# Reading a minibinder interface on 5-formyltetrahydrofolate cyclo-ligase

Our target is 5-formyltetrahydrofolate cyclo-ligase, an enzyme of folate metabolism, from Hyphomicrobiales. The site is a mostly helical surface where nonpolar side chains lie among charged ones.

Target sequence: MTSQDIENDELKLAKRAVRKAGLAARATLSPIERIERSLALVDFVEELGVEPGSVIAGFWPIRDEVDPRPLMDALAKAGSSLCLPVVTGDDLVFRRLEKGGPLEPAGFGSMAPGPEADVVHPNVVLVPLSAFDRNCNRIGYGKGFYDRALSDLEKLTDLTAIGVAFAVQEVEEVPMEPHDRQLDGILTDRGLLKAGD

Starting binder, 80 residues: MKTEEEIFTEALLKVLRMAERNDSTSRDQLLFIADKLAKAFVQEIAPEGSPEHKEKLKEYKKLAKKIGEEYYEEIEKRRQ

Here is the predicted structure of the unmutated complex.
Amino acid sequence: MTSQDIENDELKLAKRAVRKAGLAARATLSPIERIERSLALVDFVEELGVEPGSVIAGFWPIRDEVDPRPLMDALAKAGSSLCLPVVTGDDLVFRRLEKGGPLEPAGFGSMAPGPEADVVHPNVVLVPLSAFDRNCNRIGYGKGFYDRALSDLEKLTDLTAIGVAFAVQEVEEVPMEPHDRQLDGILTDRGLLKAGD
Amino acid sequence: MKTEEEIFTEALLKVLRMAERNDSTSRDQLLFIADKLAKAFVQEIAPEGSPEHKEKLKEYKKLAKKIGEEYYEEIEKRRQ
Repeated sequence: MTSQDIENDELKLAKRAVRKAGLAARATLSPIERIERSLALVDFVEELGVEPGSVIAGFWPIRDEVDPRPLMDALAKAGSSLCLPVVTGDDLVFRRLEKGGPLEPAGFGSMAPGPEADVVHPNVVLVPLSAFDRNCNRIGYGKGFYDRALSDLEKLTDLTAIGVAFAVQEVEEVPMEPHDRQLDGILTDRGLLKAGD
Repeated sequence: MKTEEEIFTEALLKVLRMAERNDSTSRDQLLFIADKLAKAFVQEIAPEGSPEHKEKLKEYKKLAKKIGEEYYEEIEKRRQ
């Protein structure tokens, strides 16, 4: 076992511990508290500063995740169009979400528009996460889908990536690798945390 | 002392008021939120796997729909 192997194992364990801590904190919320705090996100729509005409990728909440759909509705009302991710192979493809349009399973228990919907490239991405810190670093669920998707989208547009979570999912420090992407902000039931502030 | 249904009704009215602040809340959005609250409430009082879960869920989903529809009708009266 090399020194590099030991460091990689330690980083992997640290990331796993932080993920567990964030998920455990989330689990302390009752189902009713999760509904209330998800609705509270709408109070911060203006702070997000999203330009009308933006293409916003939301997400379909799974398990105990914060529900961004009230926020997404408010953003659409303010002039944005919406899309949702679909797992295709190892990557995410974003499909346009139309009001009243049909939805189908899209991976991991989520729902999204079917293959008849246009594929779009969002310039604003709402990112689900397990834990975050005050520097807008995050731990996802360990599969790298969003890291790859954000990297690809940045080549196409001036991308804004905002993590969305409950405030209780904040941890003191998220372990980061050099290629891990810092988010531009984290939106919670307590407001918007911006990177660099 | 508040009954189980009174506790539910107060919680539901609270979340419906929060949803209404979003200005553009549709009937479907209110009914979806009401249904979601019914599921959440029943999970707290009679979790999945308990013998009364299914009947409680049926009862509270029906109550949530009734309250949600009444709430939407009140919003519509104010908009006119």

Every structure and binding outcome here is computed, and none is an experimental finding. Each variant is made from the incumbent, the best design so far, and judged against it.

## Leucine in place of both Ala19 and Glu44

Does this variant retain less affinity than the starting design?

Prediction: Yes, it retains less. Binder Ala19, in helix 1, only grazes target Leu39, while binder Glu44, in helix 2, hydrogen-bonds to target Ser30 and rests against Pro31 and Ile32. Leucine cannot make that bond, but no reliable pose emerges, and neither swap can be blamed alone.

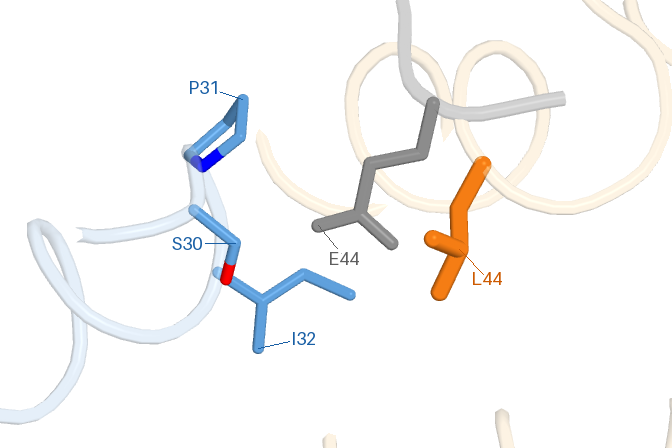
Leucine (orange) in place of Glu44 (gray), with target Ser30, Pro31 and Ile32 (blue). These views use one predicted model apiece and draw its polar contacts as dashes; the text follows the consensus of the predictions, so the two can differ.

## Arginine in place of Asn22

Tighter or looser binding after this helix 1 swap?

Prediction: Much tighter. Asparagine meets only target Val42. Arginine keeps that contact, lies against target Leu39, hydrogen-bonds to its backbone and forms a salt bridge with target Asp43. Its long stem and charged tip seem to suit a nonpolar patch bordered by an acid. The pose shifts, rearranging helix 1 packing and pairing binder Asp23 with target Lys77. This variant becomes the incumbent.

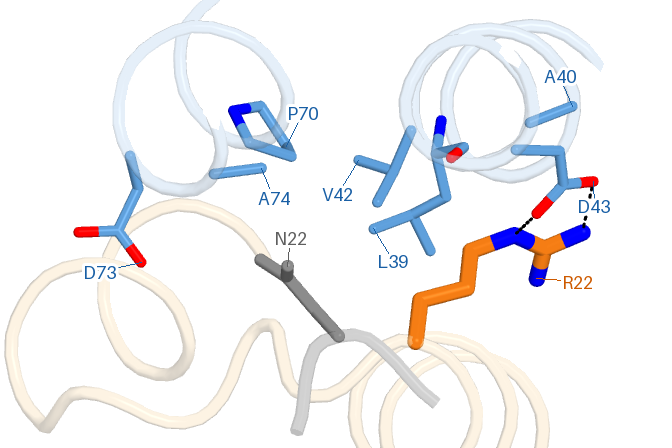
Arginine in place of Asn22, with target Leu39, Val42 and Asp43.

## Tyrosine in place of Met18

Does the Tyr18 variant represent an improvement in binding?

Prediction: No, a regression. Tyrosine keeps methionine's contact with target Glu36 and adds Leu39. Along helix 1, however, binder Lys14 loses its salt bridge to target Glu36, and binder Arg22 loses its backbone hydrogen bond and its contact with target Val42. The bulky ring may displace its neighbors.

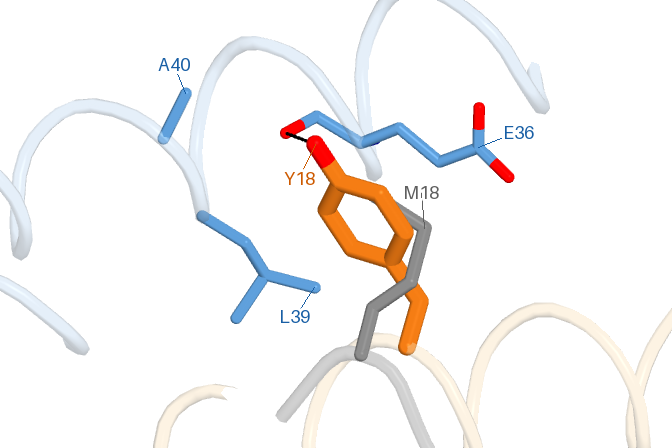
Tyrosine in place of Met18, with target Glu36, Leu39 and Ala40.

## Lysine in place of Val15, leucine in place of Arg22

Briefly: what do these helix 1 swaps do to binding?

Prediction: They impair it severely. No dependable pose remains. Leucine cannot reproduce arginine's polar contacts, and lysine puts charge where valine meets target Ile35. Either could be costly.

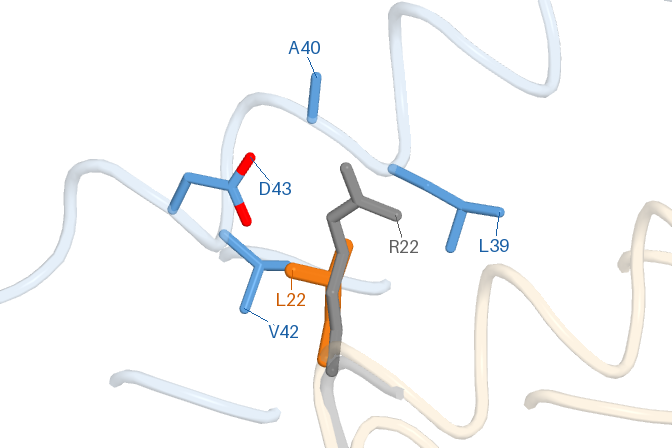
Leucine in place of Arg22, overlaid on the incumbent's pose, with target Leu39, Val42 and Asp43.

## Glycine in place of Arg22, glutamate in place of Asp23

Is this variant worth pursuing for binding?

Prediction: No, it binds far worse. Glycine has no side chain to take over from arginine, and in the adjoining loop glutamate fails to keep aspartate's bonds to target Lys77. The binder moves, leaving neither position in lasting contact.

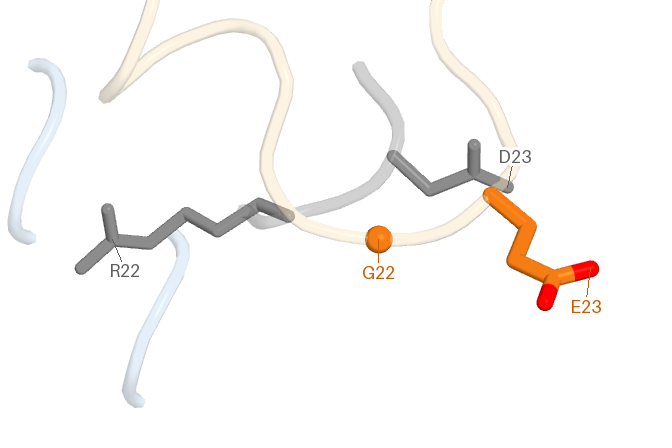
Glycine in place of Arg22 and glutamate in place of Asp23, with the old binder overlaid on the new pose.

## Lysine in place of Arg22, glutamine in place of Ser24

Does this variant retain less affinity than the incumbent?

Prediction: Yes, far less. Lysine preserves the packing and salt bridge but drops the hydrogen bond to the backbone of target Leu39. In the loop, glutamine engages target Leu39, Val42 and Pro70, where serine makes scant contact, yet binder Phe32 leaves target Trp60. Charge alone may be insufficient at position 22, though the second swap clouds that inference.

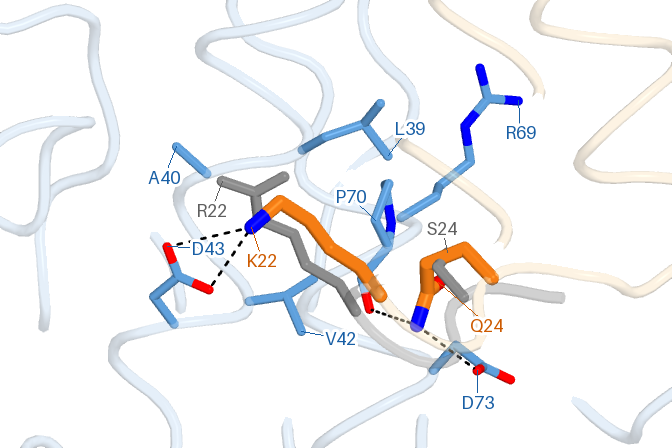
Lysine in place of Arg22 and glutamine in place of Ser24, with target Leu39, Val42, Asp43 and Pro70.

## Glutamine in place of Arg22, methionine in place of Ile33

Tighter or looser binding after this pair?

Prediction: Much looser. Neutral glutamine cannot form a salt bridge with target Asp43, and methionine changes the helix 2 side chain resting on target Leu39. With the pose uncertain, both remain suspects.

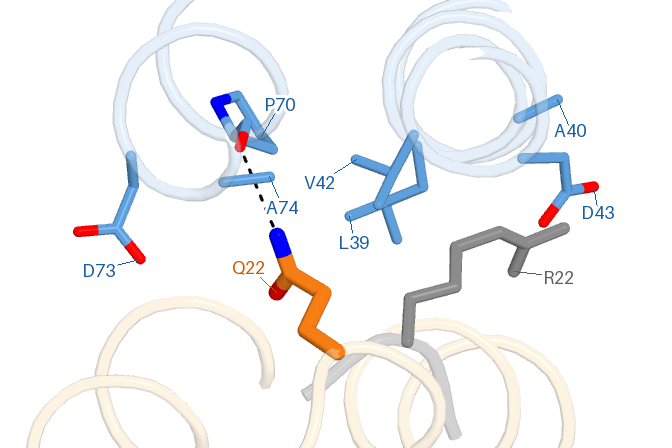
Glutamine in place of Arg22, with target Leu39, Val42 and Asp43.

## Methionine in place of Ala19, leucine in place of Lys36

Does this variant represent an improvement in binding?

Prediction: No, a regression. Leucine removes a positive charge from helix 2 near target Arg69, but hardly reaches the surface. Methionine, like alanine, contacts target Leu39, while binder Arg22 loses its hold there and binder Gln29 loses its bond to the backbone of target Arg69. Crowding by methionine is one possible cause.

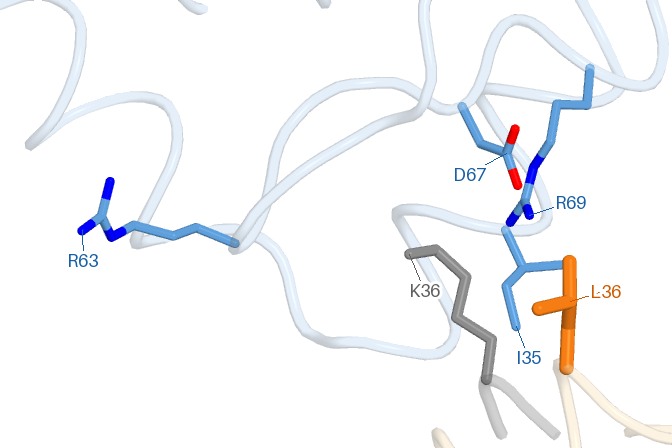
Leucine in place of Lys36, with target Ile35, Asp67 and Arg69.

## Leucine in place of Ile33

Briefly: this helix 2 swap and binding?

Prediction: It impairs binding greatly. Both isomers sit against target Leu39, and only binder Ala19's contact with that residue disappears. The contacts do not explain so large a drop.

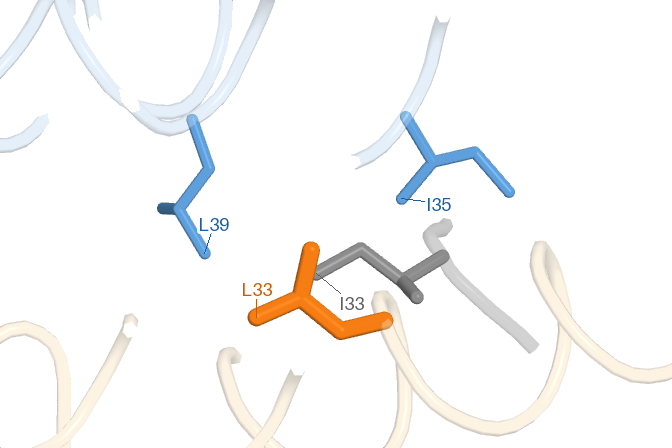
Leucine in place of Ile33, with target Ile35 and Leu39.

## Phenylalanine in place of Arg22

Is the Phe22 variant worth pursuing for binding?

Prediction: No, it binds far worse. The binder cannot be placed reliably. Phenylalanine offers bulk without charge or a hydrogen-bond donor, so this lone swap suggests that nonpolar surface cannot replace arginine's bonds to target Asp43 and Leu39.

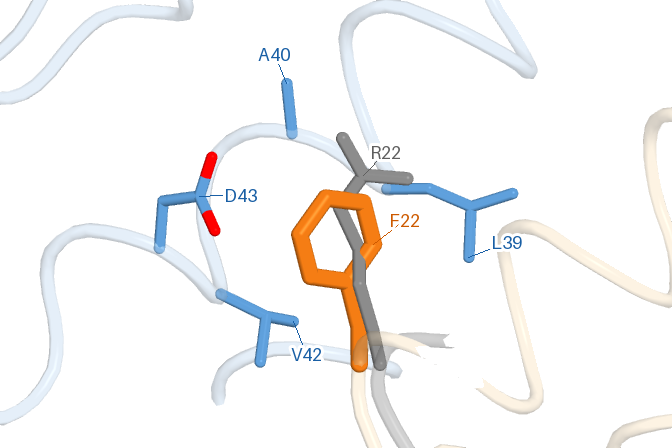
Phenylalanine in place of Arg22, with target Leu39, Val42 and Asp43.

## Arginine in place of Lys14, lysine in place of Gln29

Does this variant retain less affinity than the incumbent?

Prediction: Yes, far less. Arginine maintains the salt bridge to target Glu36. In helix 2, lysine trades glutamine's packing and its bond to the backbone of target Arg69 for a salt bridge with target Asp73, but approaches the positive target Lys77. Repulsion may contribute, as may the packing lost by binder Val15, Ala19 and Phe32.

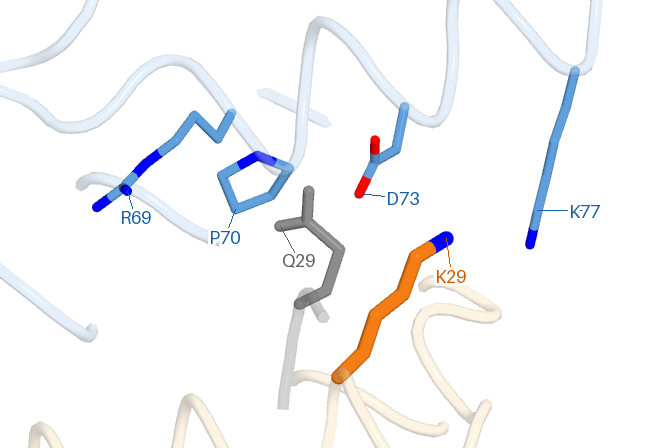
Lysine in place of Gln29, with target Arg69, Asp73 and Lys77.

## Leucine in place of Lys36, valine in place of Leu37

Tighter or looser binding after these helix 2 swaps?

Prediction: Tighter. The like charge beside target Arg69 is gone, and this time leucine settles against target Ile35. Valine keeps target Ile35 but releases Ile32. Binder Ala40 and Glu44 gain packing on target Ile32 and Pro31, respectively, although binder Val15 and Gln29 lose contacts. Since binder Leu36 also appears in a losing variant, its value may depend on its neighbors. Both swaps enter the incumbent.

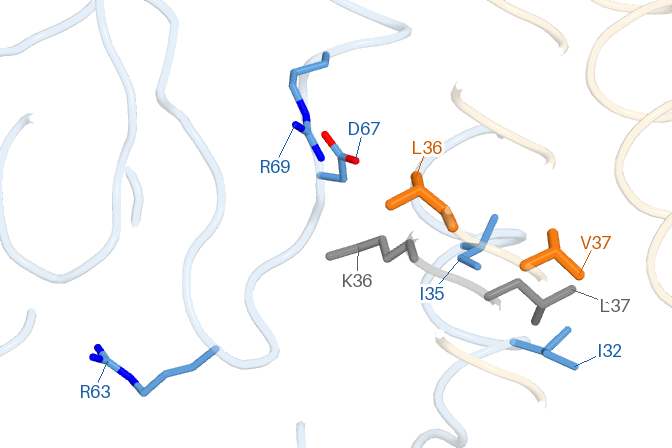
Leucine in place of Lys36 and valine in place of Leu37, with target Ile32, Ile35 and Arg69.

## Lysine in place of Ala11, isoleucine in place of Ser24

Does this variant represent an improvement in binding?

Prediction: Yes, an improvement. In helix 1, lysine lies against target Ile32, which alanine only skims, presumably using its hydrocarbon stem. Binder Phe41 joins it. In the loop, isoleucine brushes target Leu39, Val42 and Pro70, where serine has no lasting contact. The credit cannot be divided, and both swaps carry forward.

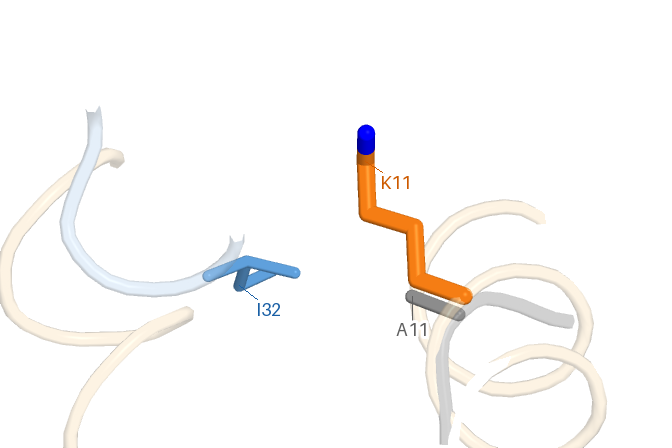
Lysine in place of Ala11, with target Ile32.

## Valine in place of Glu44

Briefly: Val44 and binding?

Prediction: Essentially no effect. Either side chain rests on target Pro31, suggesting that charge matters little here in this design. The incumbent keeps glutamate.

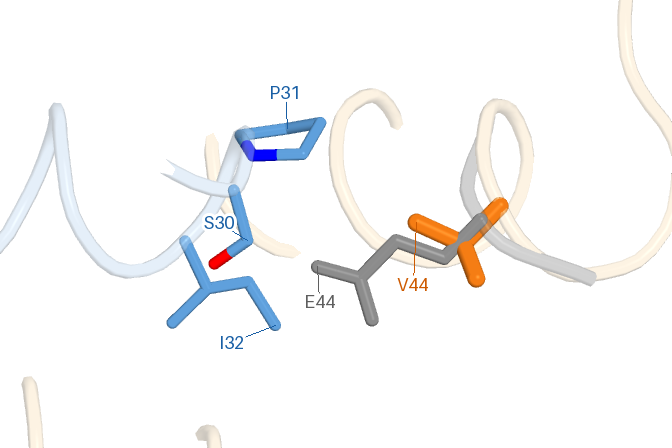
Valine in place of Glu44, with target Ser30, Pro31 and Ile32.

## Lysine in place of Val15, leucine in place of Val37

Is this variant worth pursuing for binding?

Prediction: No, it binds far worse. No trustworthy pose results. Binder Val37 contacts target Ile35, while binder Val15 lightly touches target Ile32, Ile35, Glu36 and Leu39. Earlier incumbents tolerate leucine at position 37, so charge in these largely nonpolar surroundings is the likelier problem, though it is never tested alone.

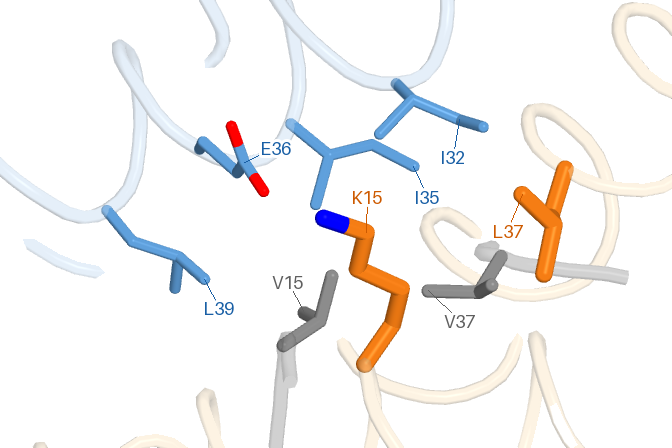
Lysine in place of Val15 and leucine in place of Val37, with target Ile32, Ile35, Glu36 and Leu39.

## What does this target want?

The best design carries Lys11, Arg22, Ile24, Leu36 and Val37. It is predicted to bind far better than the start, with a confidently modelled interface.

Final sequence: MKTEEEIFTEKLLKVLRMAERRDITSRDQLLFIADLVAKAFVQEIAPEGSPEHKEKLKEYKKLAKKIGEEYYEEIEKRRQ

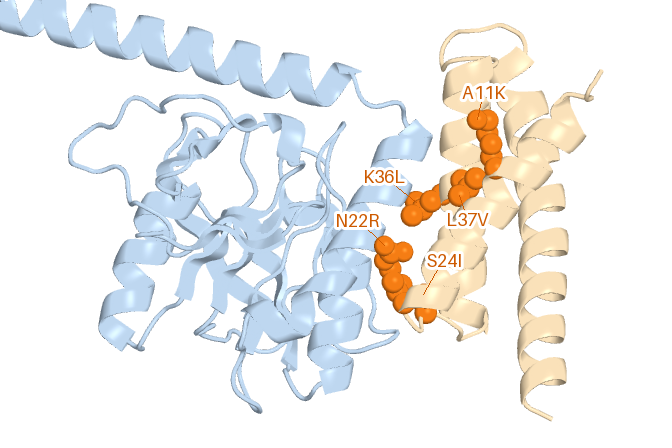
The final complex, with the target pale blue, the binder pale orange and side chains that differ from the start as orange spheres.

Above all, the predictions favor arginine at binder position 22, combining packing on target Leu39 and Val42, a backbone hydrogen bond and a salt bridge to target Asp43. Every variant replacing it fares far worse.

They also favor covering target Pro31, Ile32 and Ile35 with nonpolar surface, from binder Val37, Ala40 and Phe41 and the stems of Lys11, Gln43 and Glu44. Binder Lys14 and Asp23 supply opposite charges for target Glu36 and Lys77, while binder Met18 and Phe32 lean on target Glu36 and Arg69.

On the binder, the predictions favor keeping methionine over tyrosine at 18 and isoleucine over leucine at 33. More tentatively, because the evidence comes from paired swaps, they favor leucine at 36 beside valine at 37, and discourage lysine at 15 or 29 and extra bulk at 19.